# Designing a minibinder for a CMP/dCMP-type deaminase domain

The target was the CMP/dCMP-type deaminase domain-containing protein of *Polarella glacialis*, possibly just one domain of it.

Target sequence: MSDDEAVEGVVCWSSWEILHEERLVLLEPGRLFFSRELRGIDSHVSKMFEPVKREPAWENHCVRVAFLHLGRALSKRVGHEGTARCSGVVRMYISHAPCIACAASVAQFVRFFPAVRLVIDFDSSQSAKHRLADAERPVVSERT

Starting binder sequence: QFEMRLSEETVEKIVKFNIKYFRKAKDSKYKAFLKSFVYLLIKNAKKNGIDADYLLEELEEDEDEDEDDEDFEELDERDKFIIEDAVDLLFNNQ

Folding the sequences together gives this model.
Amino acid sequence: MSDDEAVEGVVCWSSWEILHEERLVLLEPGRLFFSRELRGIDSHVSKMFEPVKREPAWENHCVRVAFLHLGRALSKRVGHEGTARCSGVVRMYISHAPCIACAASVAQFVRFFPAVRLVIDFDSSQSAKHRLADAERPVVSERT
Amino acid sequence: QFEMRLSEETVEKIVKFNIKYFRKAKDSKYKAFLKSFVYLLIKNAKKNGIDADYLLEELEEDEDEDEDDEDFEELDERDKFIIEDAVDLLFNNQ
């Protein structure tokens, strides 16, 4: 049981506070993203975050998946052309050190969302992966 | 605007993580991506006052094995741009 394809076991947590024309249009207080295929993404959003290679391990990287979710949500709210005028902050915490797939996705985000502040941190230990997986449970649920 | 804390510790973690994947990769194109990425990471860290040259030996020693018989020409210009852009983002933001 390996994940030699590198990105299969990586998860990330991300939060979003996005404004458009000084109004809050997207609020995500914290969500966990896994490396998995994401369906239902239109070509405009997919092209904002092109994978380094068109192979499953690269296309399904959790950081790209997180940005695809964000891009789809914003396109619904401000249209495809409105994203360049968005501002606010996106925070992200990655369970592993960034690889080239992570860095490439981040670089594309910075280009398409130049007024959004992107804050990224990571933890390269196995315990970080477990801590992030535990955070998958909704904090507003009856988990306690 | 992109913010990530870079220190000798975080650079070492990033480099070692990607060397690990370089050693595990079987696809020659993927190995070429990882090798170029690691090499540029170390060079740009040095520009930012973080010496990670000692990790180059780990990369070059693996290069002397049999992965040389594939090819490094498989990186096209788009791929090289992506690698350079990503490294530049990590070390030259701010």

Every structure and every verdict on binding below came from computation, not measurement.

## Helices 1, 2 and 5

The first mutant had threonine in place of Ile14, in binder helix 1. The starting design had no reliable docked position, so the isoleucine's partners were unknown. This was a poorer predicted binder, still without a trustworthy pose to explain why.

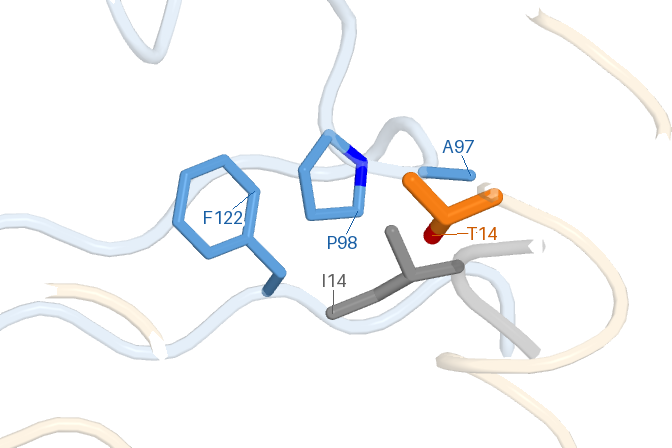
Threonine in place of Ile14 near target Ala97, Pro98 and Phe122, with the old side chain gray, the new one orange and target residues blue. Throughout, dashed lines are the polar contacts of just the one model drawn; the discussion ignores those that don't recur across predictions.

Next came methionine in place of Phe37, in helix 2, whose contacts were equally uncertain. The calculation disfavored it. Docking remained unresolved, and the starting sequence stayed as the working design.

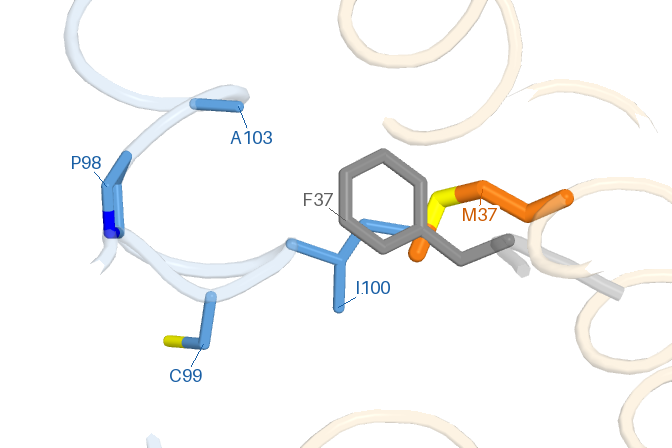
Methionine in place of Phe37, with target Pro98, Cys99, Ile100 and Ala103.

In helix 5, methionine was tried in place of Ile82, another residue without assignable partners. The modelled interface improved greatly, and this mutant became the working design. The binder now docked convincingly, with Met82 against the target's Val52. A longer, unbranched side chain may have reached this hydrophobic loop residue more easily.

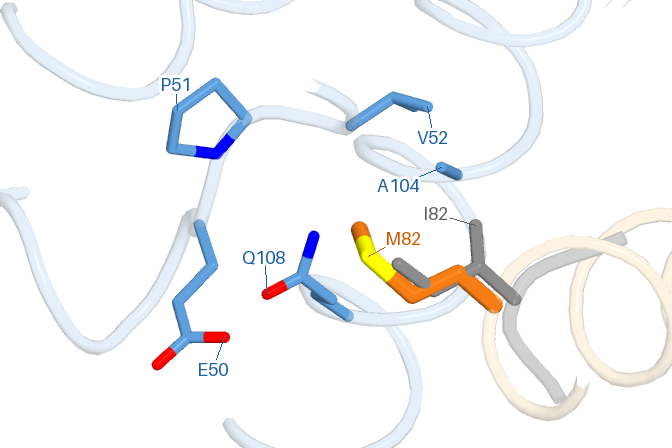
Methionine in place of Ile82, with target Glu50, Pro51, Val52, Ala104 and Gln108.

## The N-terminal strand and the Val52 loop

Leucine was put in place of Phe2, a binder strand residue resting on the target's Val106, Leu118 and Ile120. The edit was predicted to be harmful and was dropped. Leucine kept those partners, but binder Glu3, Lys13 and Tyr21 lost contacts with target Arg117, Phe122 and the Val7 backbone, respectively. The smaller side chain may have seated this version of the binder differently.

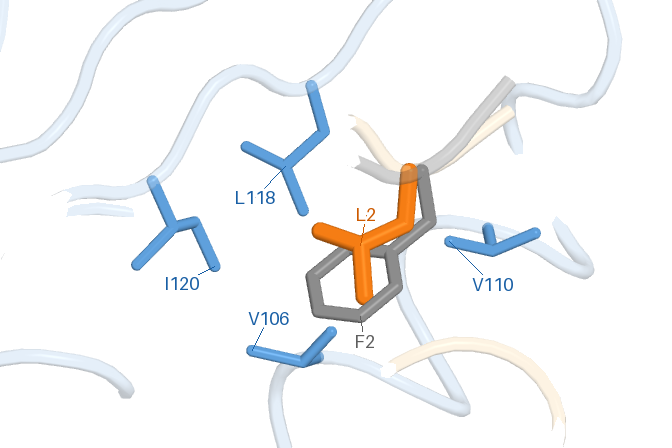
Leucine in place of Phe2, with target Val106, Val110, Leu118 and Ile120.

Another mutant carried arginine in place of Phe33, which leaned from helix 2 onto the target's Val52. It was a far poorer predicted binder and had no dependable pose. Burying a charge against a hydrophobic residue was probably too costly.

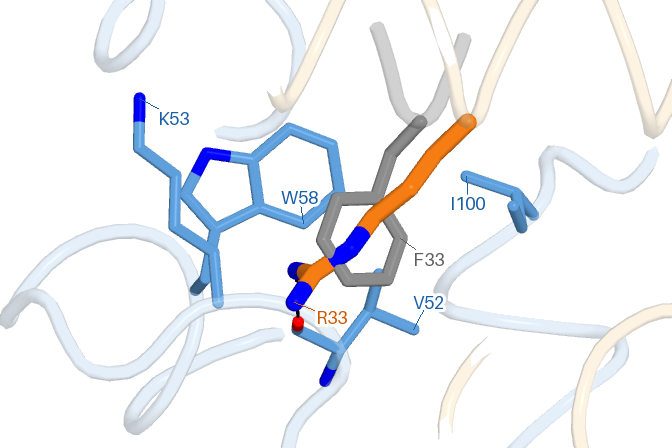
Arginine in place of Phe33, with target Val52, Lys53, Trp58 and Ile100.

## Helix 5 and the Arg111 region

Two edits came together: lysine in place of Phe81 and leucine in place of Asp85. The phenylalanine only grazed the target's Arg111, while the aspartate formed a salt bridge with it. The modelled interface deteriorated sharply, and the pair was discarded. No reliable pose remained. Removing a negative charge and adding a positive one beside an arginine could explain this, though neither edit could be blamed individually.

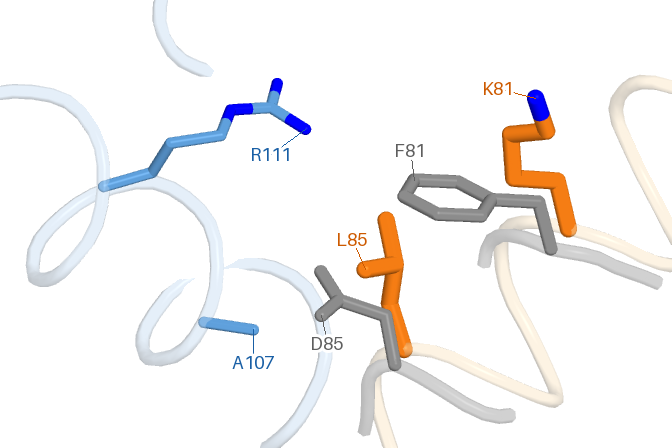
Leucine in place of Asp85 and lysine in place of Phe81, with target Ala107 and Arg111.

Alanine was then tried in place of Val87, a helix 5 residue with no lasting target contact. The calculation favored it, and it joined the working design. Ala87 made no steady contact either, but binder Phe17, Phe81 and Leu90 gained packing on target Cys99, Arg111 and Ala103, respectively. Binder Phe37 left target Cys99, and binder Tyr21 lost its hydrogen bond to the target's Val7 backbone. The effect was presumably indirect, perhaps because alanine suits a helix better than valine does.

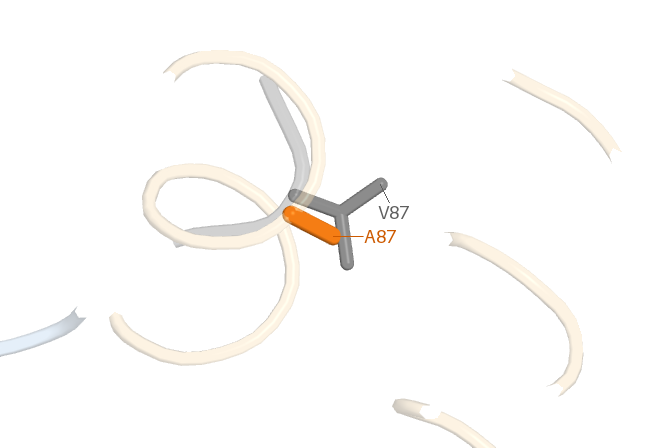
Alanine in place of Val87, with no target residue close enough to draw.

## Helix 1 and the Cys99 loop

The next mutant combined glutamate in place of Tyr21 with lysine in place of Phe81. The old rings lay against the target's Cys99 and Arg111, respectively. Together the edits were predicted to be harmful, and neither was kept. Both new side chains lacked steady partners, and binder Asp85 lost its salt bridge to Arg111. Each edit put a charge near like charges on the target, so either could have contributed.

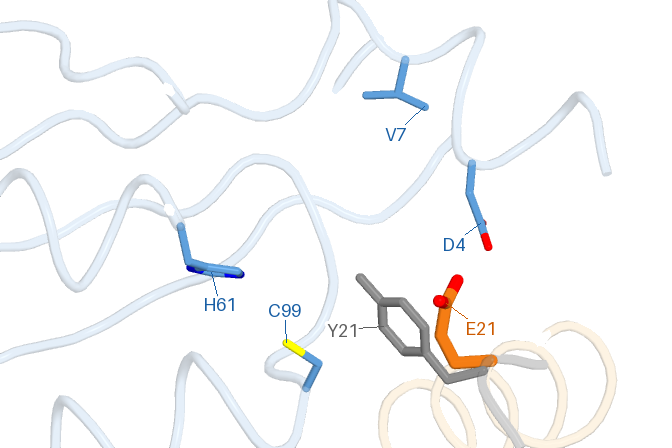
Glutamate in place of Tyr21, with target Asp4, Val7, His61 and Cys99.

Arginine was introduced in place of Phe17, which covered the target's His96, Ala97 and Cys99. This better predicted binder became the working design. Arg17 still packed on His96 and Ala97, while adding a hydrogen bond to the Ala97 backbone and a salt bridge to target Glu8. Binder Lys20 also paired with Glu8. Arginine's long stem and charged tip seemed to suit this partly acidic surface, outweighing lost contacts between binder Gln1 and target Val116 and between binder Leu90 and target Ala103.

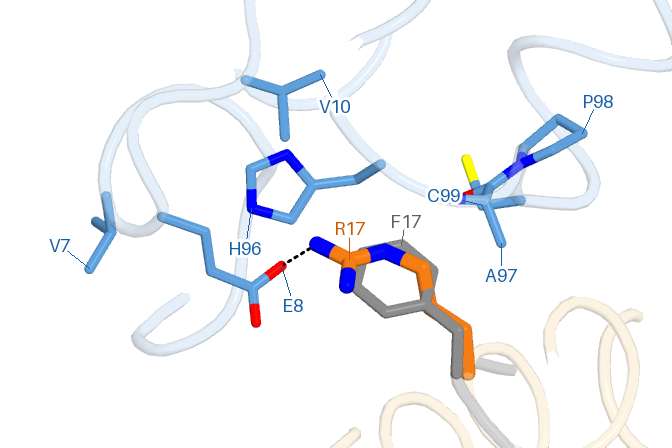
Arginine in place of Phe17, with target Val7, Glu8, Val10, His96, Ala97, Pro98 and Cys99.

One helical turn along, arginine went in place of Tyr21, which now hydrogen-bonded to the target's Glu8 and packed on Glu8 and Cys99. The calculation strongly disfavored this edit, and it was set aside. Docking became uncertain despite the acidic surroundings. Perhaps the site needed a ring, or another positive charge crowded the binder's Arg17 and Lys20.

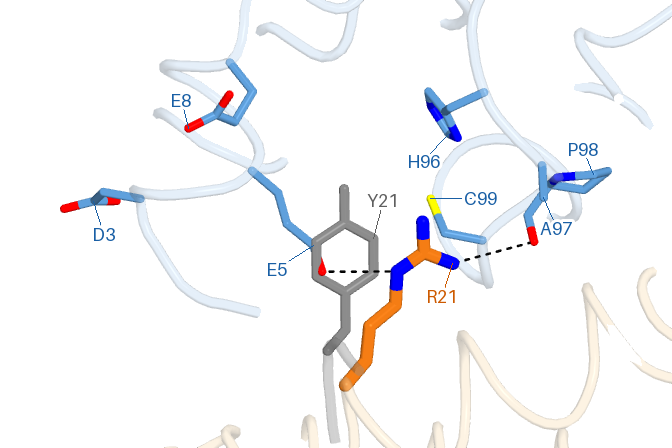
Arginine in place of Tyr21, with target Asp3, Glu5, Glu8, His96, Ala97, Pro98 and Cys99.

## The two ends of the binder

Valine in place of Leu89 was paired with isoleucine in place of Asn92. Leu89, in helix 5, sat on the target's Val106, Ala107 and Val110, whereas Asn92, in the following loop, had no regular partner. The modelled interface improved, and both edits were carried forward. Val89 kept the same neighbors and Ile92 found none. Binder Leu90 regained target Ala103, and binder Gln1 formed a backbone hydrogen bond with target Pro114. A smaller residue at 89 may have let the helix settle closer, but the two edits were never separated.

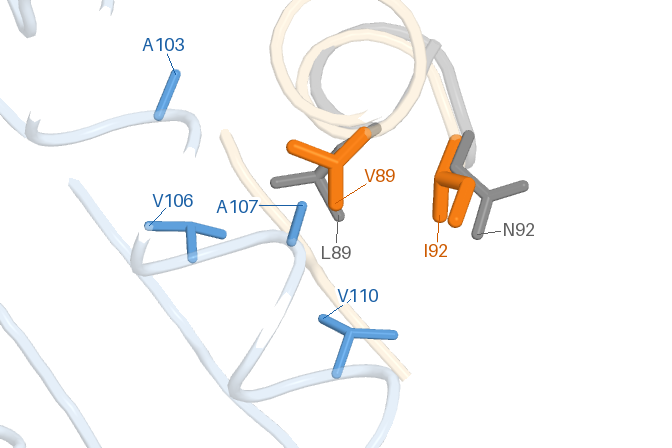
Valine in place of Leu89 and isoleucine in place of Asn92, with target Ala103, Val106, Ala107 and Val110.

Leucine in place of Phe2 returned, now with asparagine in place of Thr10 in helix 1. Phe2 still touched the target's Val106, Leu118 and Ile120, and Thr10 touched its Phe122. The combination was predicted to be harmless but no real help, so the working design stood. Both positions kept their partners. Binder Gln1 gained a backbone hydrogen bond to target Val116, while binder Glu3 lost its packing on target Arg117. The earlier cost of leucine evidently depended on the surrounding sequence.

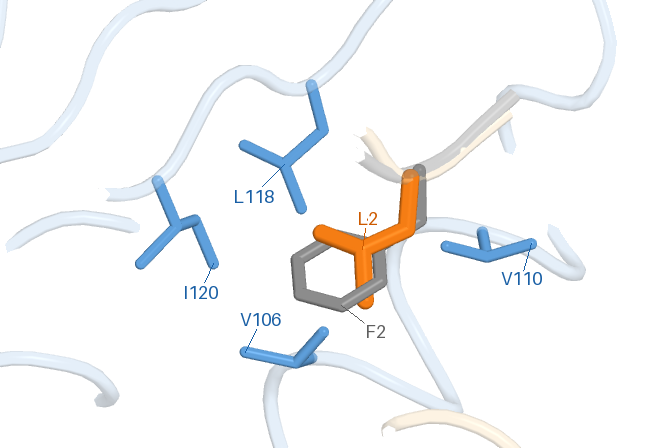
Leucine in place of Phe2, with target Val106, Val110, Leu118 and Ile120.

## The target-facing sides of helices 1 and 2

Valine was placed in helix 1 in place of Asn18, which hydrogen-bonded to the backbone of the target's Pro98 and Ile100 and packed on Cys99. The result was a much poorer predicted binder, and asparagine was retained. The mutant had no credible pose. Valine's side chain cannot form hydrogen bonds, so it probably left the loop's backbone groups unsatisfied.

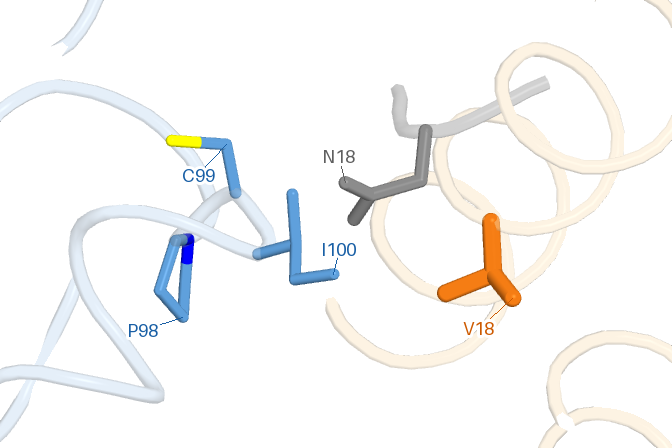
Valine in place of Asn18, laid onto the earlier design's pose, with target Pro98, Cys99 and Ile100.

Methionine was tested in place of Phe33, the binder ring on the target's Val52. The modelled interface was essentially unchanged, and phenylalanine stayed. Met33 also packed on Val52, although binder Arg78 came close to the like-charged target Arg54. Taken with the arginine result at position 33, this suggested a need for hydrophobic bulk, aromatic or otherwise.

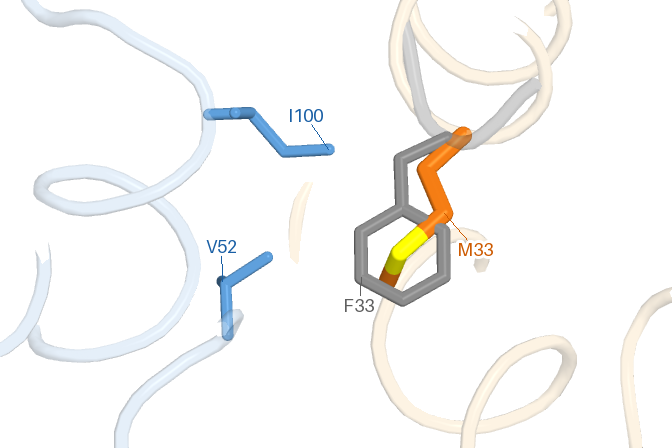
Methionine in place of Phe33, with target Val52 and Ile100.

Asparagine in place of Thr10, which touched the target's Phe122, was next examined alone. The calculation was indifferent, and the edit was not adopted. Asn10 kept the contact, and binder Phe2 added packing on target Val110. Either small polar residue apparently served here.

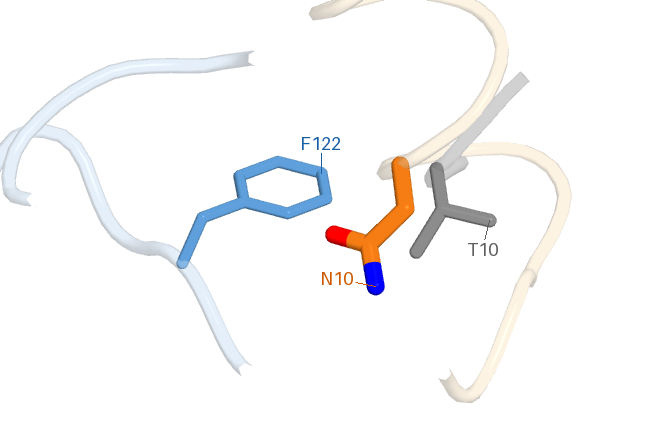
Asparagine in place of Thr10, with target Phe122.

Histidine was tried in place of Tyr21, which packed on the target's Asp4, Glu8 and Cys99 and hydrogen-bonded to Glu8. This mutant was about as good a predicted binder, leaving the working design unchanged. His21 lost the packing but kept the hydrogen bond. A largely uncharged ring able to donate that bond may have been what glutamate and arginine failed to supply.

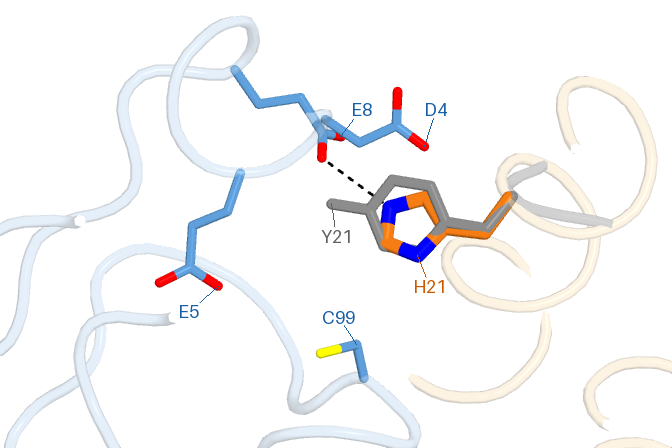
Histidine in place of Tyr21, with target Asp4, Glu5, Glu8 and Cys99.

## The whole interface

The best design carried Arg17, Met82, Ala87, Val89 and Ile92. It was a far better predicted binder than the start and docked with confidence.

Final binder sequence: QFEMRLSEETVEKIVKRNIKYFRKAKDSKYKAFLKSFVYLLIKNAKKNGIDADYLLEELEEDEDEDEDDEDFEELDERDKFMIEDAADVLFINQ

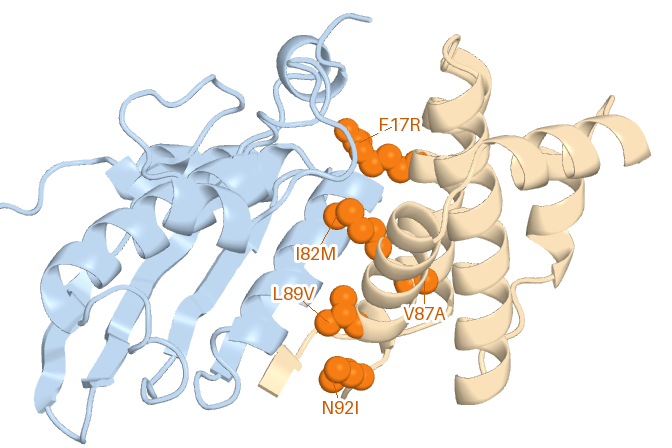
The final complex, with the target pale blue, the binder pale orange and side chains that differ from the start as orange spheres.

Around the target's Pro98 to Ile100 loop and nearby Glu8, the predictions favored precise polar contacts: an asparagine at binder position 18 to bond with the backbone, an arginine at 17 to reach Glu8, and a hydrogen-bonding ring at 21.

Elsewhere they favored mostly hydrophobic packing. Binder Met82 and a phenylalanine or methionine at 33 covered target Val52, while Phe37, Ala86, Val89 and Leu90 lined the target helix from Ile100 to Val110. Binder Asp85 answered the charge of target Arg111. The binder's opening strand paired with the target backbone at Leu118 and Ile120, with Phe2 the safer side chain there, and binder Ile14 lay on target Pro98 and Phe122.

The calculations argued most strongly against a nonpolar residue at binder position 18, arginine at 21 or 33, and lysine at 81 combined with the loss of Asp85. They also disfavored glutamate at 21 paired with that lysine and, in the undocked starting design, threonine at 14 or methionine at 37.